The target is Darcynin 1, from Actinomycetes: MINEAAATETRFVVFVHLTALPSWLRLPHERRAAVRADELLTAFAAHPRIHTQWIDVESYSAASSDILIAHVTDLADWNLLFEKLRDTSFFSEPYFRVDQILVGIEDGYRAAETGAGAA

The starting antibody Fv, with each chain numbered sequentially: VH: EVQLVESGGGLVQPGGSLRLSCAASEILSPTTQLRWVRQAPGKGLEWVSDIGLFDRTYYADSVKGRFSISRDNSKNTMYLQMSDLRAEDTAVYYCARGPPNNLFVYGVWGQGTTVTVSS VL: DIQMTQSPASLSASVGDRVTISCQASQDVRKLLNWYQHKPGRAPKLLIFDASDLETGVPSRFSGSGSGTHFTLTISSLQPEDIATYYCLQSRSRPLTFGGGTKVEIK

Predicted structure:
């Protein structure tokens, strides 16, 4: 049980689809870098068990400009991080709109093959 | 368009219990944020409870310890379990959710269900 | 807790009038302020989100402005179907709090 629990600890991947708003796009690059360092990276650093990537995406017809990817094993920890993010100027000025949050289970296909995904 | 329908309202004595339901016309996910808002007769709107990302729950001080919000995503239904009901809990209760493309905005509301607490 | 003070509590205006409703927060809510229209016996309806963004399907005579602690909802040309009570809601921090409402009537 302990070894299988460690081996089968659910690995979530959270995708936060974002759109940069005109308020962000009007900021000088130095101000964007400062906001990122002072607020965004500070929030991520407080949650070292959550591994994040910020992906700039370009879409000629899509509503999203960026995707935050988070690798999470403890969803309560993610909720605390997300509450910190919500209070940053990224989401309270706001500079970005949250378009969608998708959650997947890494290697979820294998869980479905063993019948563990019934429910 | 997403629709929300409340049910379970009625007449109940002080100290009694009642469970409200909010059925959604579309699939609920762990990232769907839902809330209960109420309006007492002759009063304005009052936030009651949220169920946020990954089922994290939040309550107004006036109901904390007496009300419990939950959801069953397999039934596309959110619940509000109300206990130790008081006359001041008499209200129309609405459920609400945000659109998928803006999680911080609650733009879809049900028509309400009436709870009357009277001896 | 963030307190929301809404004014006026009620108003009466003629069709075609410009109507302005204000909402004051006791603390900075940035632009995390929404406006709702509520008619008795009906579901509340979102009009404006994030202080100034118009919800899809809402007539352009509605507009919102402000940031921080002072916000306004404006109806540029009041119509008979705009008879309702209007509420602001701050969504920056829990407990989420509504203004006291503004009842709008036609003379």
């Amino acid at each position: 049980m302990i070894n299988e629990a460690a081996a089968t600890e659910t690995r979530f991947v959270v995708f936060v689809h974002l759109t940069a708003l005109p308020s962000w796009l009007r900021l000088p690059h130095e101000r964007r870098a400062a906001v990122r360092a002072d607020e965004l990276l500070t929030a991520f650093a407080a949650h070292p068990r959550i591994h994040t990537q910020w992906i700039d995406v370009e879409s000629y017809s899509a509503a999203s400009s960026d995707i935050l990817i988070a690798h999470v094993t403890d969803l309560a920890d993610w909720n605390l991080l997300f509450e910190k993010l919500r209070d940053t100027s990224f989401f309270s000025e706001p500079y970005f709109r949250v378009d969608q949050i998708l959650v997947g289970i890494e290697d979820g296909y294998r869980a479905a093959e063993t019948g563990a995904g019934a429910a | 368009e997403v629709q929300l329908v409340e049910s379970g309202g009625g007449l109940v004595q002080p100290g009694g219990s009642l469970r409200l339901s909010c059925a959604a016309s579309e699939i609920l996910s762990p990232t769907t944020q839902l809330r209960w808002v109420r309006q007492a007769p002759g009063k304005g709107l009052e936030w009651v409870s949220d169920i946020g990302l990954f089922d994290r729950t939040y309550y107004a001080d006036s109901v904390k310890g007496r009300f419990s919000i939950s959801r069953d995503n397999s039934k596309n239904t959110m619940y509000l379990q109300m206990s130790d009901l008081r006359a001041e809990d008499t209200a129309v209760y609405y459920c609400a959710r945000g659109p998928p493309n803006n999680l911080f905005v609650y733009g879809v509301w049900g028509q309400g269900t009436t709870v009357t607490v009277s001896s | 807790d963030i307190q929301m003070t809404q004014s006026p509590a009620s108003l009466s205006a003629s069709v075609g009038d410009r109507v302005t409703i204000s909402c004051q927060a006791s603390q900075d809510v940035r632009k995390l302020l929404n406006w709702y229209q509520h008619k008795p016996g009906r579901a509340p309806k979102l009009l404006i989100f994030d202080a100034s963004d118009l919800e899809t399907g809402v007539p352009s005579r509605f507009s919102g402005s402000g940031s921080g602690t002072h916000f306004t909802l404006t109806i540029s040309s009041l119509q008979p179907e705009d008879i309702a009570t209007y509420y602001c809601l701050q969504s920056r921090s829990r407990p989420l709090t509504f203004g006291g409402g503004t009842k709008v009537e036609i003379k």

All structures and outcomes here are computed rather than measured, so every statement about binding is a prediction.

Step 1. How do heavy p.Gly98Asn and p.Tyr106Phe, both in CDR-H3, affect the starting design?

Prediction: The variant scores above the start and becomes the running best. Neither position keeps steady contact with the target, before or after. Elsewhere, heavy Asn102 gains a backbone-to-backbone hydrogen bond with target Asp99, while light Arg94 loses its salt bridge to target Glu83. The benefit may come indirectly, through the shape of the loop.

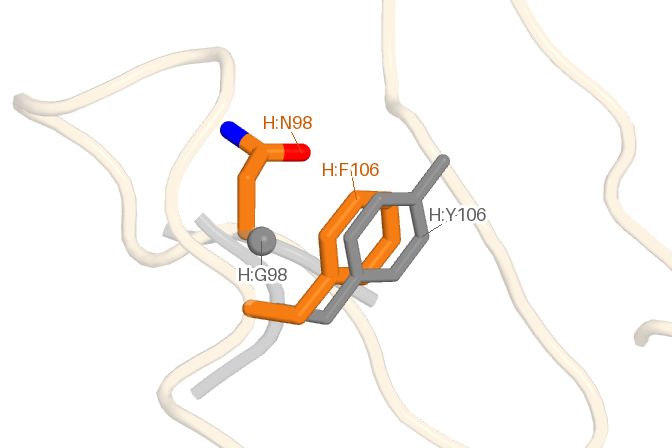
Heavy p.Gly98Asn and p.Tyr106Phe, with old side chains gray and new ones orange; target residues, blue in close-ups, are too distant to appear here. These views use one predicted model apiece and draw its polar contacts as dashes; some don't hold up in repeat predictions, and the text doesn't count them.

Step 2. What follows from heavy p.Arg56Met in CDR-H2, light p.Arg30Ser in CDR-L1 and light p.Arg92Lys in CDR-L3?

Prediction: This design scores far below the running best and is dropped. Heavy Arg56 normally rests against target Asn79 and forms a salt bridge with Glu83. Light Arg30 hydrogen-bonds to target Ser92 and the Asp87 backbone, and light Arg92 pairs with the charge of Asp87. The variant cannot be placed reliably, so its contacts are unknown, but this acidic patch plausibly favors arginine's charge and reach.

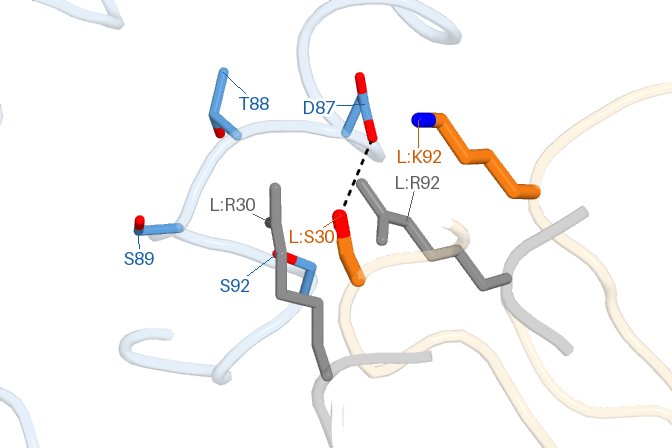
Light p.Arg30Ser and p.Arg92Lys beside target Asp87, Thr88, Ser89 and Ser92.

Step 3. Where do heavy p.Tyr58Arg in CDR-H2 and light p.Ser91Asp in CDR-L3 leave the design?

Prediction: It scores above the running best, and both mutations are kept. At heavy position 58, a hydrogen bond to target Glu83 becomes a salt bridge. Light Ser91 only grazes target Arg86, whereas Asp91 hydrogen-bonds to it through its own backbone. Better charge matching is a likely reason, though neither mutation is tested alone.

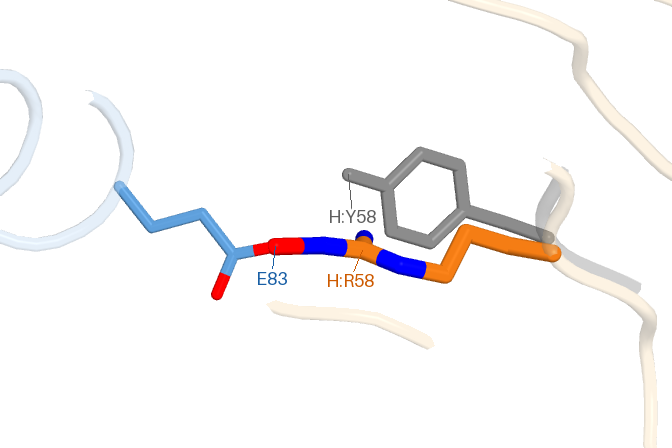
Heavy p.Tyr58Arg beside target Glu83.

Step 4. What is the effect of heavy p.Pro30Met and p.Thr31Ile in CDR-H1, together with light p.Asp91Glu?

Prediction: The combination scores far below the running best and is discarded. Heavy Ile31 still lies against target Ile101 but lacks the hydroxyl that lets threonine hydrogen-bond to its backbone. Light Glu91 loses the hydrogen bond to target Arg86, and heavy Asn102 loses its bond to target Asp99. Heavy position 30 makes no lasting contact either way, so the missing hydrogen bonds seem the likelier cause.

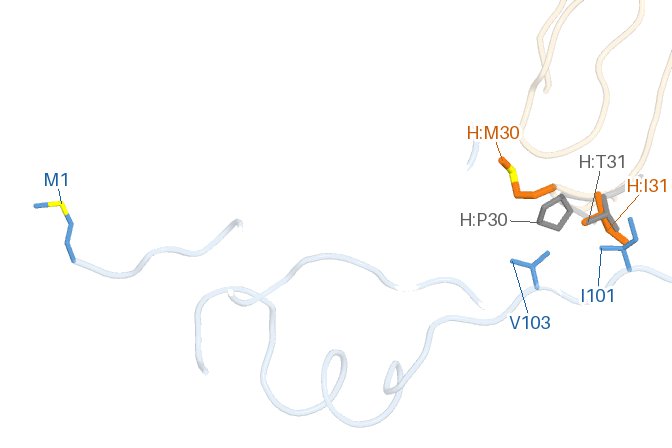
Heavy p.Thr31Ile and p.Pro30Met near target Met1, Ile101 and Val103.

Step 5. How does the design respond to heavy p.Asp55Gly in CDR-H2 and heavy p.Pro100Leu in CDR-H3?

Prediction: It scores far below the running best, which stands. Neither residue at heavy position 55 engages the target steadily. Heavy Pro100 brushes target Asp99 and Gln100, and leucine brushes only Asp99. These contacts do not explain so large a drop; adding glycine and removing proline might loosen the loops.

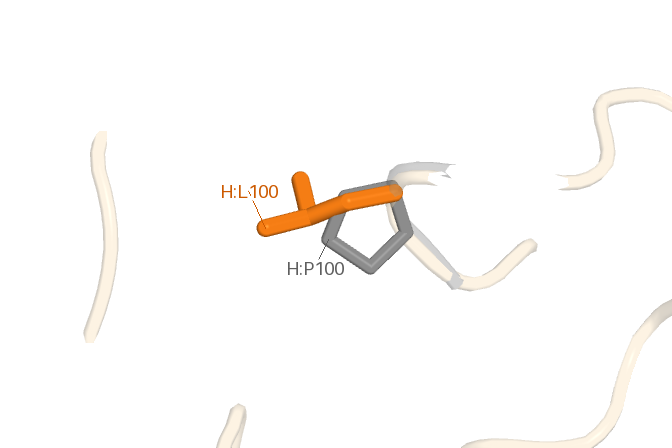
Heavy p.Pro100Leu, with no target residue near enough to draw.

Step 6. What happens with heavy p.Pro30Val, heavy p.Arg56Lys and light p.Arg92Lys?

Prediction: The result scores below the running best and is not kept. Heavy position 30 still has no stable contact. Both lysines preserve the positive charge, yet the salt bridges from heavy position 56 to target Glu83 and from light position 92 to target Asp87 fade to glancing contacts. Arginine's longer, forked side chain may meet these carboxylates more easily.

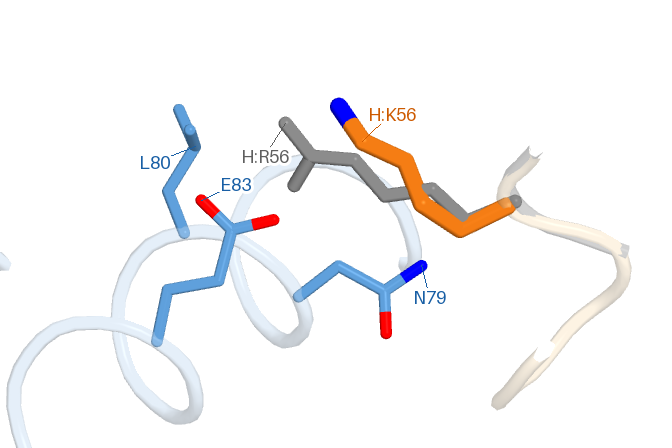
Heavy p.Arg56Lys beside target Asn79, Leu80 and Glu83.

Step 7. How does heavy p.Arg58Pro fare when paired with heavy p.Leu103Ile in CDR-H3?

Prediction: The pair scores far below the running best and is set aside. Proline gives up the salt bridge to target Glu83. Isoleucine retains leucine's contacts with target Val98 and Ile101 but misses Phe82. Gains elsewhere, including a salt bridge between light Asp91 and target Arg86, apparently cannot compensate.

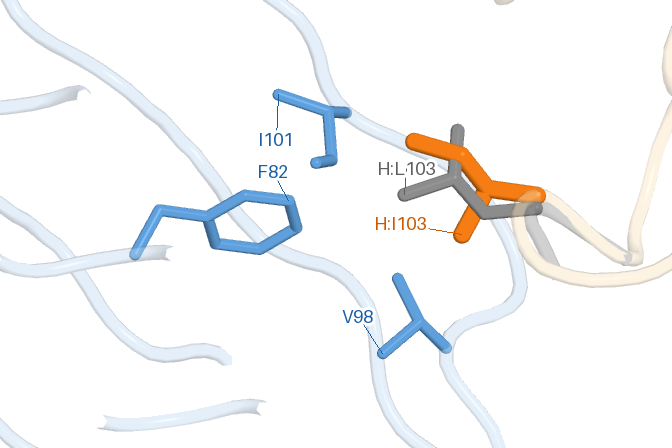
Heavy p.Leu103Ile among target Phe82, Val98 and Ile101.

Step 8. What comes of heavy p.Phe54Ile in CDR-H2 and heavy p.Asn102Tyr in CDR-H3?

Prediction: This variant scores far below the running best, so neither mutation stays. Heavy Phe54 nestles against target Leu75, Trp78 and Val103, while heavy Asn102 lies along target Arg97 and bonds to the Asp99 backbone. The replacements' contacts are uncertain because no dependable binding arrangement emerges. Isoleucine may be too small to cover that hydrophobic patch, although the bulky tyrosine could also contribute.

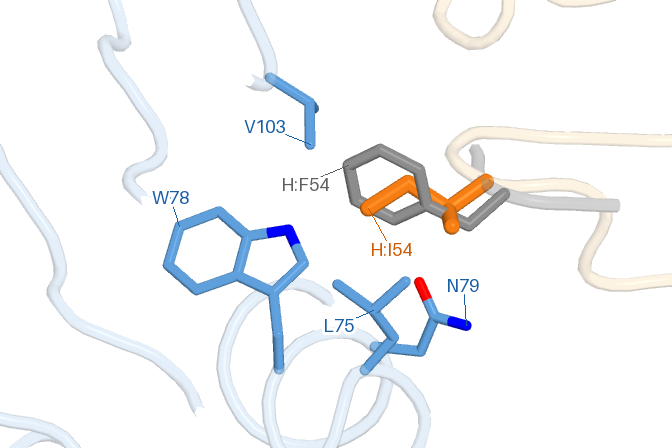
Heavy p.Phe54Ile near target Leu75, Trp78, Asn79 and Val103.

Step 9. How do heavy p.Leu53Ala in CDR-H2 and light p.Arg92Tyr perform together?

Prediction: The design scores far below the running best and is dropped, with its position on the target unresolved. Before the change, heavy Leu53 contacts target Phe82 and Ile101, and its backbone hydrogen-bonds to Asn79. Alanine offers less hydrophobic surface, and neutral tyrosine cannot reproduce the salt bridge from light Arg92 to target Asp87. Either loss could matter.

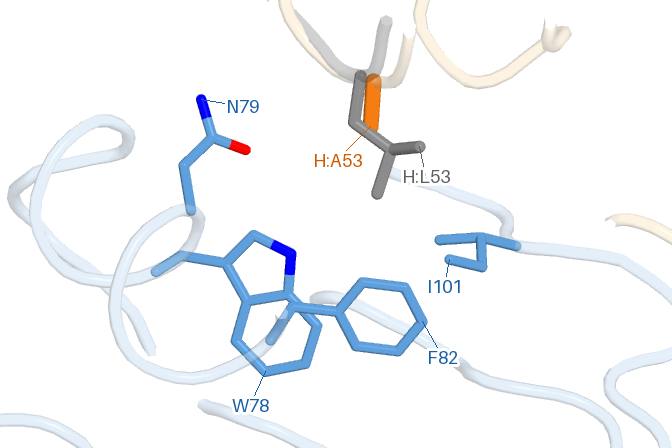
Heavy p.Leu53Ala near target Trp78, Asn79, Phe82 and Ile101.

Step 10. What do heavy p.Phe54Ser and light p.Arg92Asn do?

Prediction: Together they score far below the running best and are not retained. No trustworthy complex is predicted. Small, polar serine probably suits target Leu75, Trp78 and Val103 less well than phenylalanine does, and asparagine has no charge to offer target Asp87.

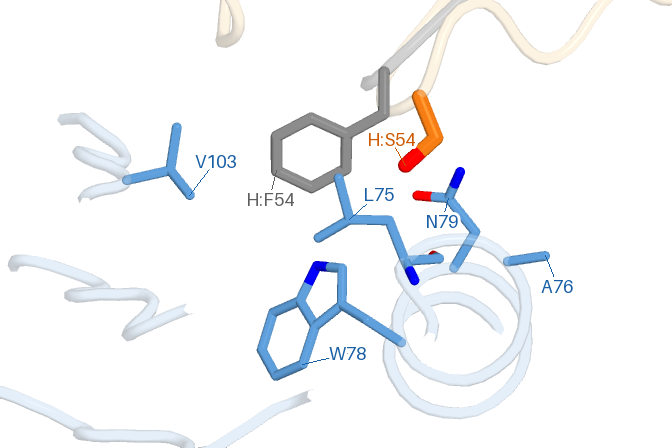
Heavy p.Phe54Ser, overlaid on the earlier design's pose, with target Leu75, Ala76, Trp78, Asn79 and Val103.

Step 11. Where does the design land with heavy p.Thr31Trp, heavy p.Arg58Tyr and, in CDR-H3, heavy p.Phe104Tyr?

Prediction: It scores far below the running best, which remains in place, and its new contacts cannot be assigned. The mutations remove the hydroxyl that bonds to target Ile101 and a charge that pairs with target Glu83. They also add a hydroxyl to a ring seated against target Phe82, Arg86 and Val98, where there may be little room for it.

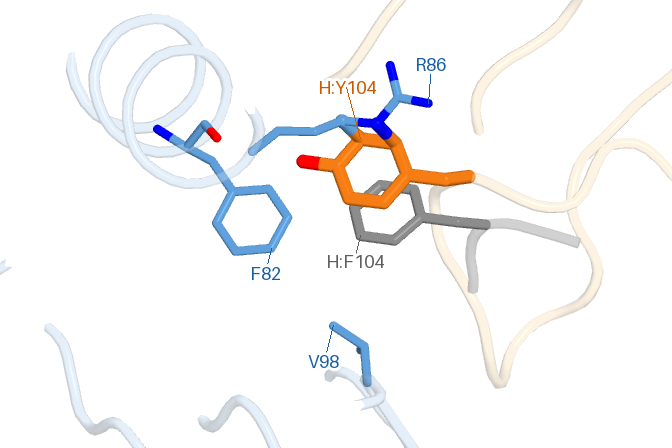
Heavy p.Phe104Tyr among target Phe82, Arg86 and Val98.

Step 12. What results from heavy p.Gln33Asn in CDR-H1 with heavy p.Pro99Ser and p.Leu103Tyr in CDR-H3?

Prediction: The variant scores above the running best, and all three mutations carry forward. Heavy positions 33 and 99 have no persistent target contact in either design. Like leucine, heavy Tyr103 meets target Phe82, Val98 and Ile101 and bonds backbone to backbone with Val98.

Nearby, heavy Phe54 gains contact with target Val14, and the backbone of heavy Asn101 hydrogen-bonds to target Arg97. Heavy Leu53 gains target Trp78 while giving up Phe82 and the bond to Asn79. The aromatic ring may help its neighbors settle, but the other two mutations could share the credit.

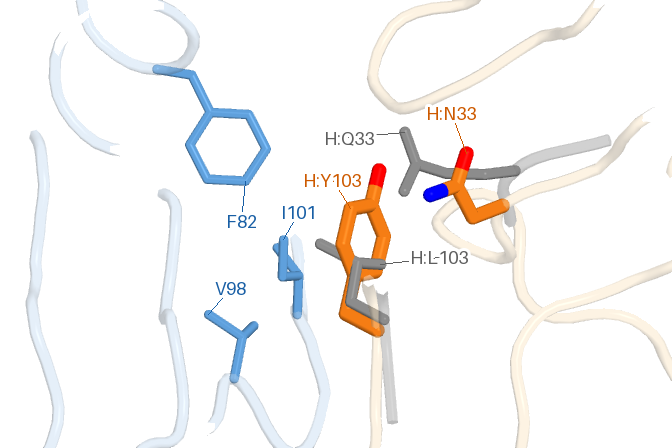
Heavy p.Leu103Tyr and p.Gln33Asn with target Phe82, Val98 and Ile101.

Step 13. How does a design with heavy p.Phe104Val and light p.Arg30Ser compare?

Prediction: It scores far below the running best and is discarded, with no reliable placement on the target. Valine is probably too short to span target Phe82, Arg86 and Val98 as phenylalanine does. Serine likewise seems unlikely to match the hydrogen bonds from light Arg30 to target Asp87 and Ser92.

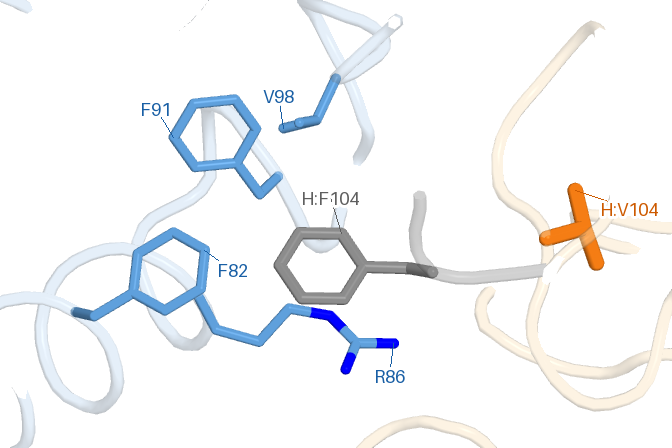
Heavy p.Phe104Val, superimposed on the earlier design's pose, with target Phe82, Arg86, Phe91 and Val98.

Step 14. What changes with heavy p.Phe54Met and p.Tyr103Asn?

Prediction: This pair scores far below the running best and is left behind. Heavy Phe54 covers target Phe12, Val14, Leu75, Trp78 and Val103, whereas methionine holds only Leu75. Heavy Asn103 keeps its contacts with target Val98 and Ile101, including the backbone bond, but loses Phe82. Neighboring contacts also shift, and reduced hydrophobic coverage is the likely cost.

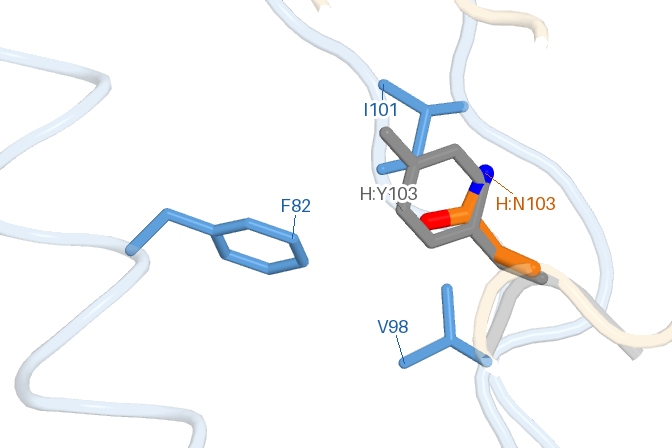
Heavy p.Tyr103Asn beside target Phe82, Val98 and Ile101.

Step 15. What is the outcome of heavy p.Arg58Tyr with heavy p.Tyr103Val?

Prediction: The design scores below the running best and does not replace it. Heavy Tyr58 leans on target Glu83 and hydrogen-bonds to it, in place of the salt bridge. Heavy Val103 keeps target Val98 and Ile101 and adds Gln100, but loses Phe82. These losses seem to outweigh gains elsewhere, such as heavy Phe104 reaching target Phe91 and light Asp91 forming a salt bridge with target Arg86.

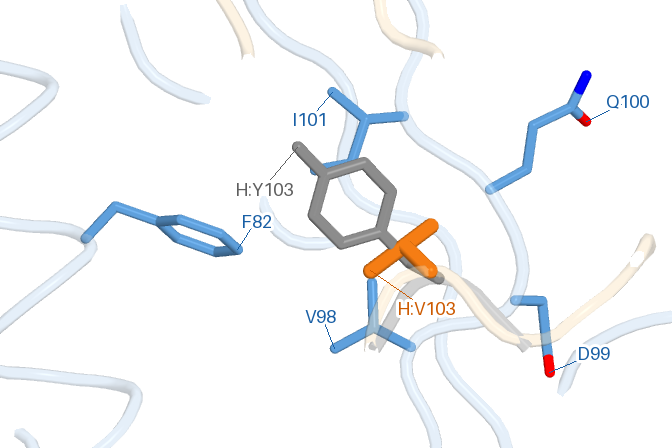
Heavy p.Tyr103Val with target Phe82, Val98, Asp99, Gln100 and Ile101.

The overall best is the design from step 12, which scores far above the start and has a confidently predicted interface. It carries heavy p.Gln33Asn, p.Tyr58Arg, p.Gly98Asn, p.Pro99Ser, p.Leu103Tyr and p.Tyr106Phe, plus light p.Ser91Asp.

Its sequence: VH: EVQLVESGGGLVQPGGSLRLSCAASEILSPTTNLRWVRQAPGKGLEWVSDIGLFDRTRYADSVKGRFSISRDNSKNTMYLQMSDLRAEDTAVYYCARNSPNNYFVFGVWGQGTTVTVSS VL: DIQMTQSPASLSASVGDRVTISCQASQDVRKLLNWYQHKPGRAPKLLIFDASDLETGVPSRFSGSGSGTHFTLTISSLQPEDIATYYCLQDRSRPLTFGGGTKVEIK

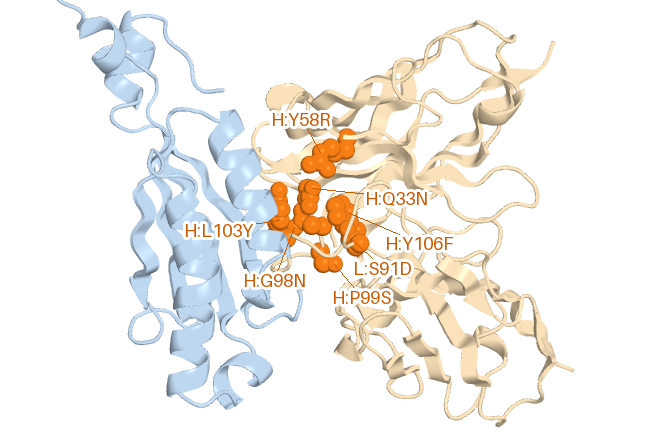
The whole final complex, with the target pale blue, the binder pale orange and side chains that differ from the start as orange spheres.

Because every step combines mutations, the preferences of single positions are inferences. On the target's hydrophobic surface, the predictions favor large side chains: heavy Phe54 against target Leu75, Trp78 and Val103, heavy Leu53 beside it, and heavy Tyr103 and Phe104 around target Phe82 and Val98. Along the target strand from Arg97 to Ile101, they favor the hydroxyl of heavy Thr31 and backbone hydrogen bonds from CDR-H3.

Around the acidic residues, they favor arginine: heavy Arg56 and Arg58 for target Glu83, and light Arg30 and Arg92 near target Asp87. Light Asp91 appears to suit target Arg86. The predictions argue against shrinking the hydrophobic side chains, losing contact between heavy position 103 and target Phe82, or replacing these arginines, even with lysine where that is tried.